# Editing a minibinder against an ArsR family regulator

The target is an ArsR family transcriptional regulator from Bacillaceae, one of a group of DNA-binding proteins best known for sensing metals. The site in question is mostly helical, with contributions from a strand and nearby loops, and it mixes hydrophobic and charged side chains.

The target sequence: MTQDVCDVTCINEEKVNHVKHELNKQSIDTVIGLYKLLADRNRLQIASALLVEQELCVCDLANIIGATTATTSHHLRKLHKVGIATFRKEGKLVYYSLSDEHNMKQVITQGFLHGKEESVHVI

The starting design, a 64-residue minibinder that meets the site with two helices: SRFANGLTEEDYFMLERFLRVMYRRAVRRGNTEMARILSGAIILNRYMYARAVAAAESGDDDDQ

Backbone model:
Amino acid sequence: MTQDVCDVTCINEEKVNHVKHELNKQSIDTVIGLYKLLADRNRLQIASALLVEQELCVCDLANIIGATTATTSHHLRKLHKVGIATFRKEGKLVYYSLSDEHNMKQVITQGFLHGKEESVHVI
Amino acid sequence: SRFANGLTEEDYFMLERFLRVMYRRAVRRGNTEMARILSGAIILNRYMYARAVAAAESGDDDDQ
């Protein structure tokens, strides 16, 4: 017999459950959600621009990334919903900046953007 | 040039740079949970880049 796989299906439930629990503690869904959000050219350009300048208005960001203000606002709202970006209003202008990281947890619990699927035990 | 997923090599390097800056900020602020998440994202990005390069070099394009 030249098989390199099990001849029978045998599940060690204690080991399986232990590993599932440990993987859930690693916040894998948050990591994947954050990555998928940022692995978009427009959103990555916006996030990187906000590292160069502490804040930028929506019109300047649109000019920087070469998109319409509508497209730019769409991406900024996505970054805001997951807690990466925040804004302030000054007259008719809206200025965006990078926010504190504590809101990133919403990606897991809300299933936003790239985390809408219910997969909590995947590597 | 773009990989199959629409990202360029420069996009992957830009993403690493952004994630590393955010990681350093999380560490400096003592936010260990966020630092762990960002570290995981850095590792994932490096893996995805290596896969994109490998796919491009091997010519694995089943559709085209």
């Amino acid at each position: 017999m030249t098989q390199d796989v099990c001849d029978v299906t045998c599940i060690n439930e204690e080991k399986v459950n232990h590993v599932k629990h440990e993987l859930n503690k690693q916040s894998i869904d948050t990591v994947i959600g954050l990555y998928k959000l940022l692995a978009d050219r427009n959103r990555l350009q916006i996030a990187s621009a906000l590292l160069v300048e502490q804040e930028l208005c929506v019109c300047d960001l649109a000019n920087i990334i070469g998109a319409t203000t509508a497209t730019t606002s769409h991406h900024l709202r996505k970054l805001h919903k997951v807690g990466i970006a925040t804004f302030r209003k000054e007259g008719k202008l809206v200025y965006y900046s990078l926010s504190d990281e504590h809101n990133m947890k919403q990606v897991i619990t809300q299933g936003f953007l790239h985390g809408k699927e219910e997969s909590v035990h995947v590597i | 040039s773009r990989f199959a997923n629409g990202l360029t090599e420069e996009d992957y390097f830009m993403l690493e740079r952004f994630l590393r800056v955010m990681y350093r900020r999380a560490v400096r602020r003592g936010n260990t949970e966020m630092a762990r998440i960002l570290s995981g994202a850095i590792i994932l990005n490096r893996y995805m880049y290596a896969r994109a390069v490998a796919a491009a070099e091997s010519g694995d394009d089943d559709d085209q």

Every structure here is predicted, and every change in binding is a computer model's judgment of that structure, with nothing measured. Each variant is made from the best design so far, called the reference, and compared with it.

## Helix 1 and the surface around target L44

The first variant combines Y12→F and M14→L, and it is superior to the starting design by the score. Binder position 12 only grazes target Y35, with or without its hydroxyl. At position 14, leucine rests against target L44 and S48, just as methionine did. The shorter, less flexible leucine may fill that spot more economically, but the contacts are unchanged and neither edit can be credited alone. Both carry forward in the new reference.

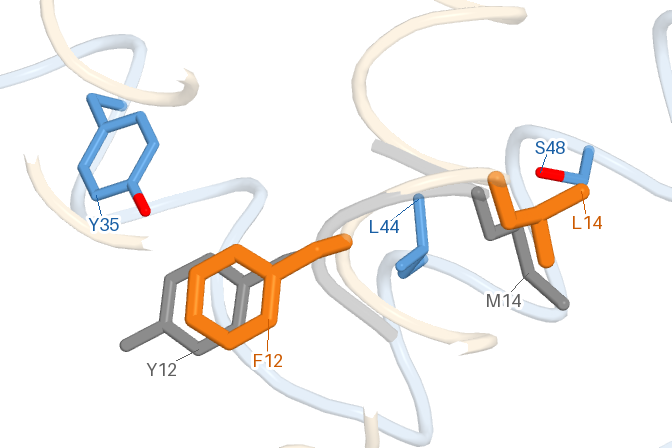
M14→L and Y12→F beside target Y35, L44 and S48, with old side chains in gray, new ones in orange and target residues in blue. Only one of the repeated predictions is pictured each time, with dashes for its possible hydrogen bonds; the text goes by what most predictions agree on, which may be fewer bonds.

D11→Y is far inferior by the score. In the reference, binder D11 forms a salt bridge with target R41. Tyrosine replaces the small, negatively charged side chain with a large neutral ring, and the model can no longer place the binder reliably. The lost charge pairing is a likely cause, though the added bulk may contribute.

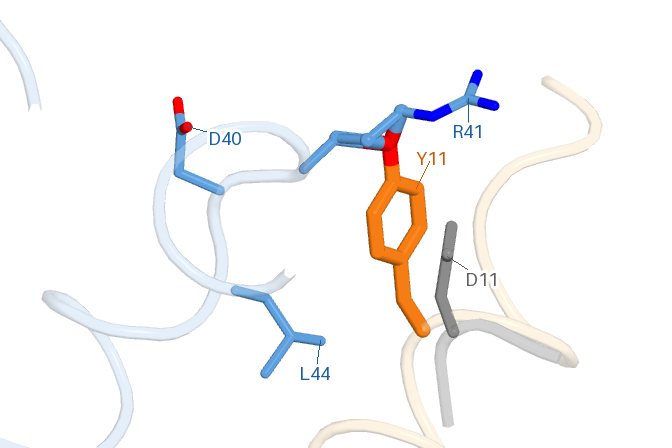
D11→Y with target D40, R41 and L44.

Pairing L14→M with V21→R gives a design that is inferior by the score. The restored methionine still meets target L44, but its other partner shifts from S48 to Q45. At binder position 21, arginine lies against target L51 as valine did, bringing a charge close to a hydrophobic side chain. Either change could account for the decline, and neither is kept.

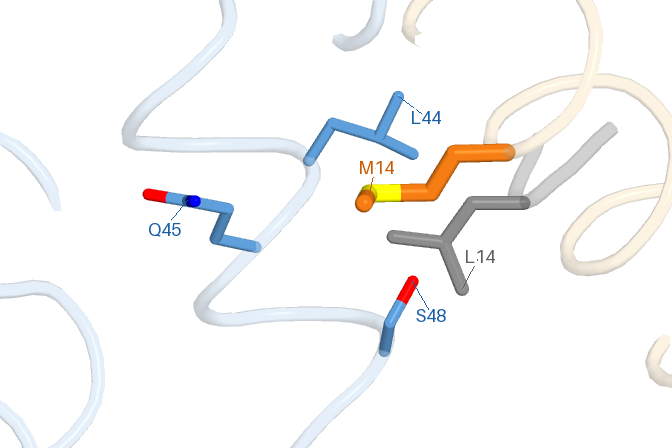
L14→M near target L44, Q45 and S48.

With L15→M and A26→I, the design is far inferior by the score. Binder L15 normally nestles among target Y35, L38, A39 and L44, while binder A26 just brushes target E101. The variant has no dependable predicted arrangement. Methionine may fit the leucine's niche poorly, or the branched isoleucine may need more room than alanine leaves.

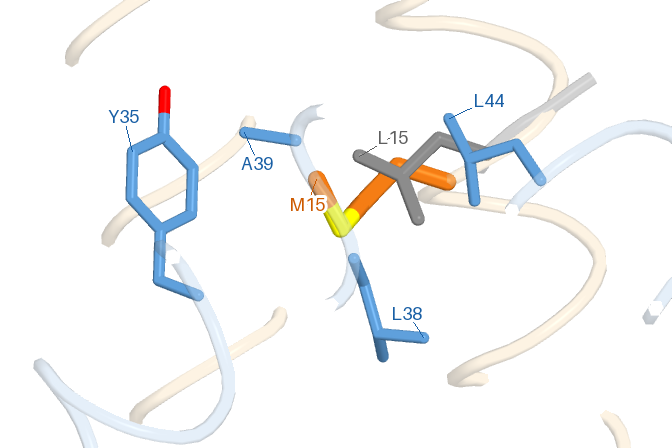
L15→M among target Y35, L38, A39 and L44.

## Around target E101 and L51

The variant carrying R29→N and L38→A is inferior by the score. Binder R29 forms salt bridges with target D100 and E101, and asparagine gives these up while staying against E101. On helix 2, binder L38 lightly touches target L34, whereas alanine makes no consistent contact. The unedited binder M22 also changes partners, from target M104 to target L34, which suggests some repacking. This pair alone cannot show which edit is costly, and the reference stays.

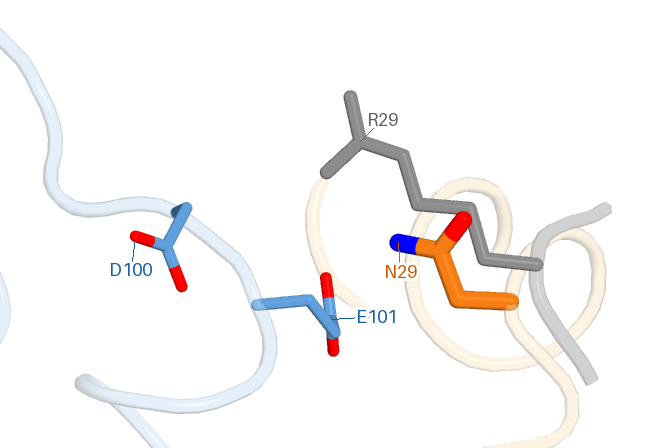
R29→N beside target D100 and E101.

By the score, F18→D is far inferior. The ring of binder F18 sits in a hydrophobic pocket lined by target L38, A47, L51 and L98. Aspartate is too small to fill that space, and burying its charge would mean stripping away water with little in return. That probably explains why no convincing complex emerges.

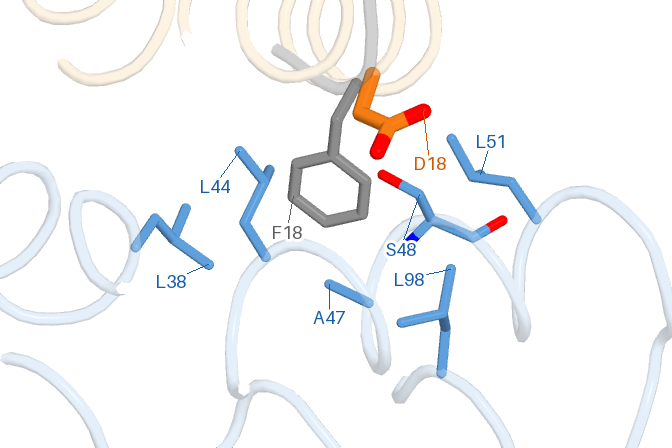
F18→D laid onto the reference pose, with target L38, L44, A47, S48, L51 and L98.

R25→W is also far inferior by the score. Binder R25 makes only glancing contact with target L51, L98 and E101, yet with tryptophan the binder's placement becomes uncertain. Such light contacts do not explain so large a drop. One possibility is that the position suits a flexible side chain whose charged tip can stay in water.

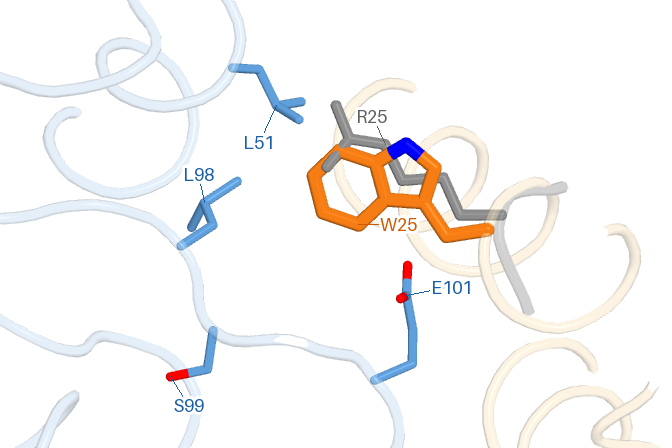
R25→W overlaid on the reference pose, near target L51, L98, S99 and E101.

## Across the face of both helices

Together, E33→Y and A41→F make the design far inferior by the score. In the reference, binder E33 lies against target K105, and the small binder A41 skims target V31, L34 and Y35. With aromatic rings at both positions, the model finds no clear way to seat the binder. Removing an acid beside a lysine could matter, as could crowding where helix 2 passes close to the target.

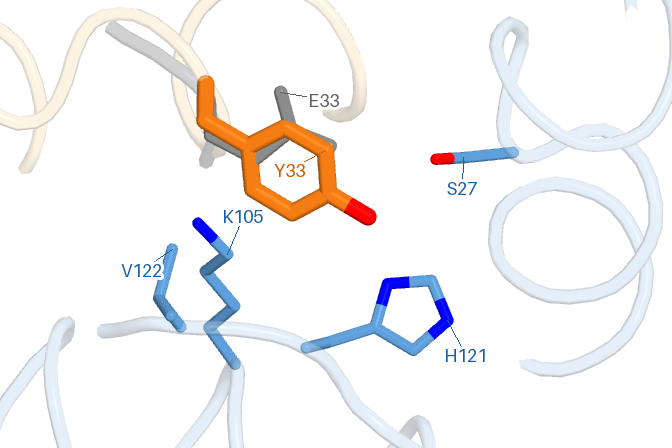
E33→Y laid onto the reference pose, with target S27, K105, H121 and V122.

The next variant, F18→W with M22→H, is far inferior by the score. Tryptophan keeps binder position 18 aromatic but may be too large for the pocket between target L38, A47, L51 and L98. Histidine puts a polar ring where binder M22 leans on target M104. Both are plausible disruptions of hydrophobic packing, and the predicted complex is too uncertain to distinguish them.

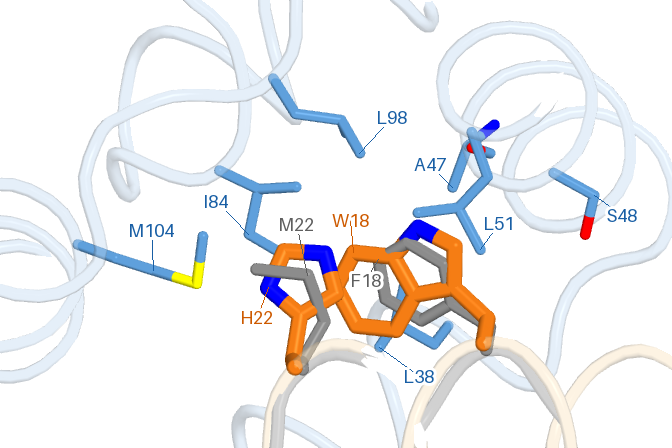
F18→W and M22→H overlaid on the reference pose, among target L38, A47, L51, L98 and M104.

D11→W plus R36→T comes out far inferior by the score. Binder R36 has only a faint contact with target K25, while binder D11 supplies the salt bridge to target R41. No trustworthy pose remains. The result echoes D11→Y, since a neutral ring again displaces the acid, although the threonine may share responsibility.

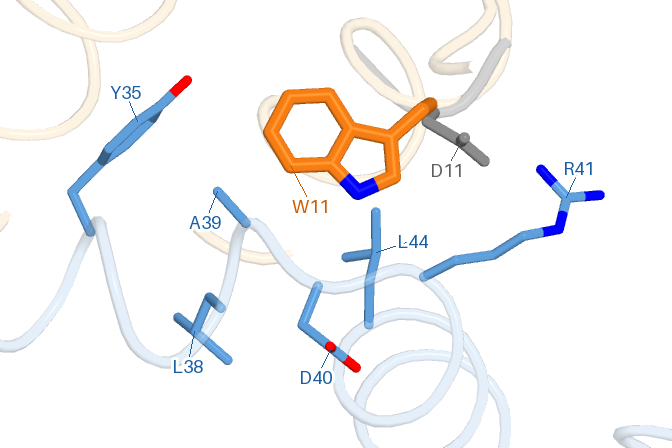
D11→W laid onto the reference pose, with target Y35, L38, A39, D40, R41 and L44.

Combining F12→W with L19→Y leaves the design far inferior by the score. Binder F12 and L19 just reach target Y35 and L38, respectively, and enlarging both leaves the model unsure how the proteins meet. The old contacts offer little explanation, but a light touch need not mean there is spare room.

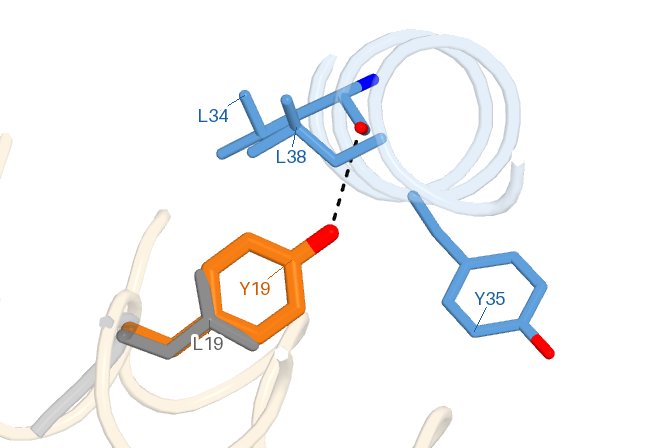
L19→Y near target L34, Y35 and L38.

The pair F18→Y and N45→Q is far inferior by the score. Both edits are chemically modest, yet the binder has no well-defined position afterward. Tyrosine adds a hydroxyl to the ring that occupies the target's hydrophobic pocket. Glutamine lengthens binder N45, which both rests on target Y35 and hydrogen-bonds to it. A buried hydroxyl without a partner, a displaced hydrogen bond, or both could be responsible.

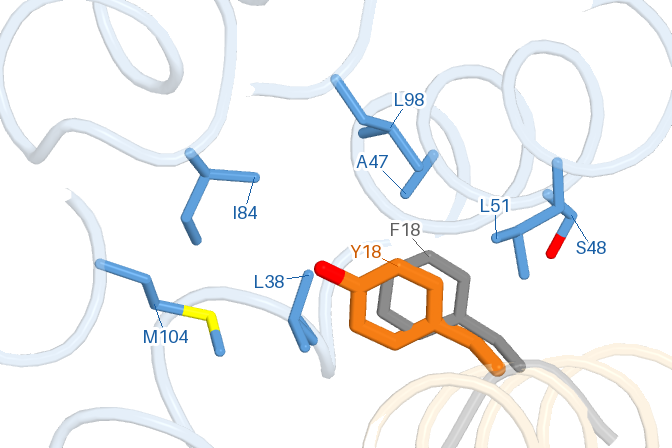
F18→Y among target L38, A47, L51, I84, L98 and M104.

## The end of helix 1, opposite target D100 and E101

On its own, R29→N is superior by the score. The arginine's salt bridges to target D100 and E101 disappear, and asparagine instead hydrogen-bonds to E101 while remaining against it. Salt bridges exposed to water often contribute little, and a short amide may be easier to hold in place than a long arginine. R29→N joins the reference.

The earlier variant with both R29→N and L38→A came from the same parent, so its decline now points to L38→A. Binder L38 may help support the binder's own packing despite hardly touching the target.

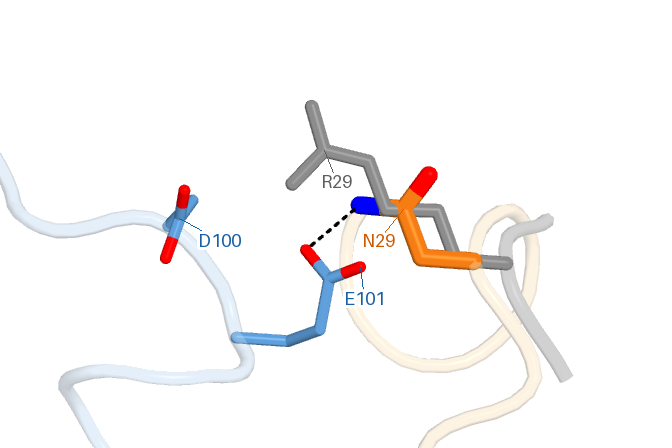
R29→N as a single edit, with target D100 and E101.

## Around target Y35 and back along helix 1

Against the updated reference, L14→M with A41→M is inferior by the score. Methionine at binder position 14 keeps the contacts with target L44 and S48. At position 41, it presses against target V31, L34 and Y35, which alanine only skimmed, but binder L44 loses its contact with target I32. The larger side chain may be nudging helix 2 away. That would fit the earlier variant containing A41→F, though neither tests position 41 alone.

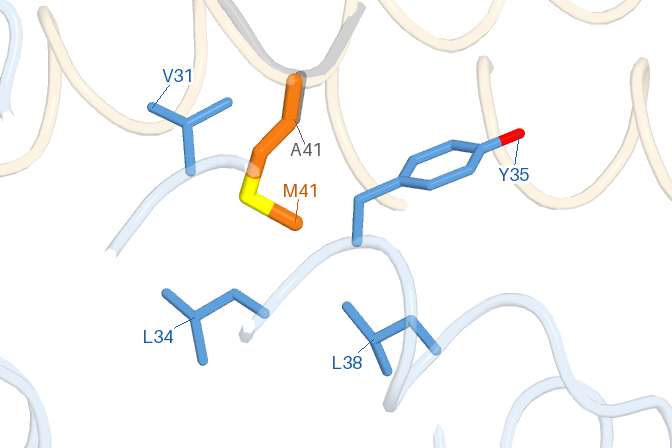
A41→M beside target V31, L34, Y35 and L38.

A variant with D11→I and R25→M is far inferior by the score. Isoleucine cannot form the salt bridge to target R41, and methionine removes the charge from a side chain that grazes target L51 and L98. The model offers no reliable complex. Each position has already fared badly with a different uncharged replacement, so both edits may contribute.

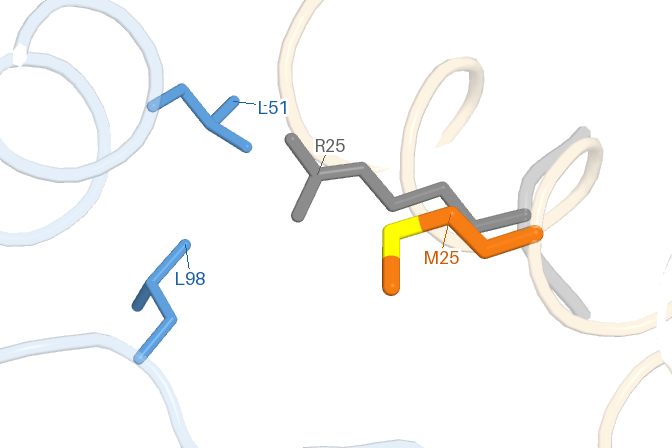
R25→M near target L51 and L98.

The single edit L19→M is inferior by the score. Methionine makes fuller contact with target L38 than leucine did. Elsewhere, binder E33 gains contact with target K105, and binder L38 with target L34. These gains do not explain the decline, which might reflect methionine's flexibility or a poorer fit within the binder. Leucine stays.

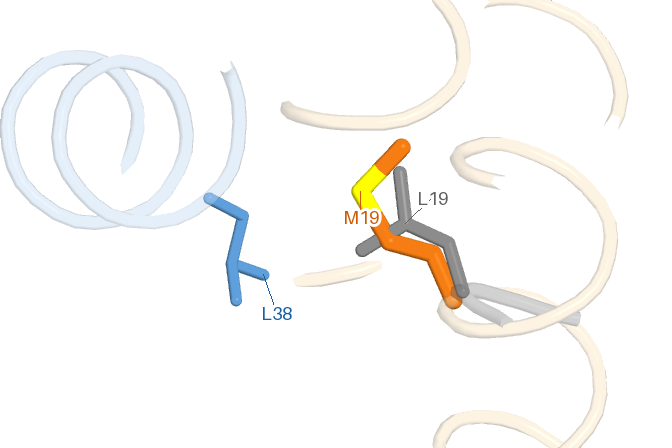
L19→M beside target L38.

With F13→H and M48→E, the design is superior by the score. Binder position 13 has no lasting contact with the target as either residue, and glutamate at position 48 lies against target Y35 as methionine did. The contacts therefore give no clear reason. Both edits replace hydrophobic side chains with more polar ones, which may suit positions near water, but their effects cannot be separated. Both are kept.

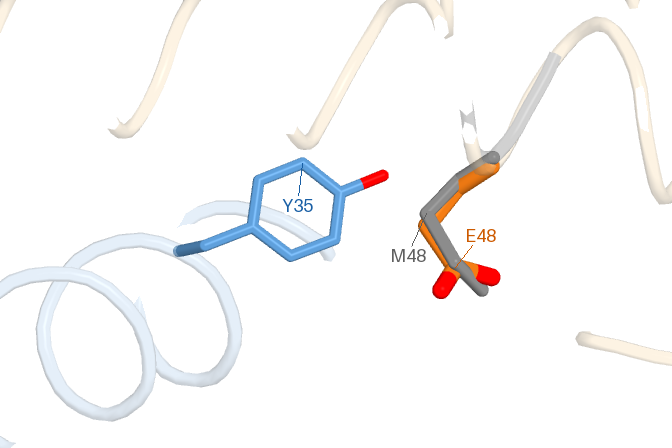
M48→E beside target Y35.

## The whole interface

This last reference is the best design overall. It carries Y12→F, F13→H, M14→L, R29→N and M48→E, is far superior to the start by the score, and has a confidently predicted interface.

The final sequence: SRFANGLTEEDFHLLERFLRVMYRRAVRNGNTEMARILSGAIILNRYEYARAVAAAESGDDDDQ

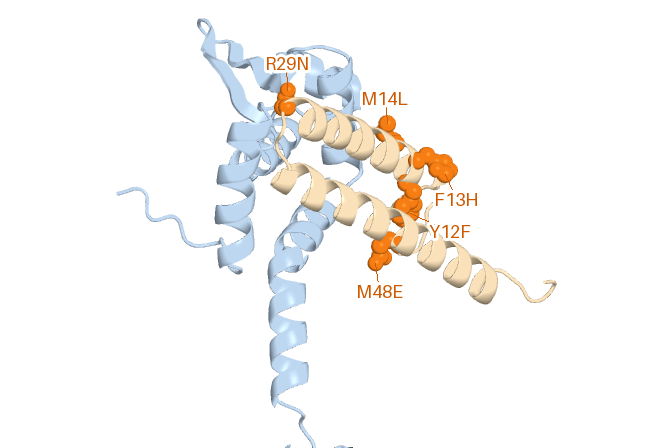
The final complex, with the target in pale blue, the binder in pale orange and side chains that differ from the start as orange spheres.

The predictions favor a binder with a closely fitted hydrophobic stripe on helix 1. Phenylalanine at position 18 fills the pocket formed by target L38, A47, L51 and L98. Leucines at 14 and 15 cover the area around target L44, while binder V21 and M22 meet target L51 and M104. Helix 2 extends this surface, with binder M34 on target M104 and I108, binder I37 on target T30 and V31, and binder L44 on target I32 and Y35.

Around that core, the favored design uses short polar side chains: aspartate at 11 for target R41, asparagine at 29 for target E101, and asparagine at 45 for target Y35. It also accommodates polar residues at binder positions 13 and 48.

The predictions argue against burying an acid at binder position 18, trading D11 or R25 for hydrophobic residues, or trimming binder L38 to alanine. With less certainty, because the edits came in pairs, they also discourage enlarging binder F18 or A41. They favor keeping the existing fit of the core over adding bulk, even when a replacement touches more of the target.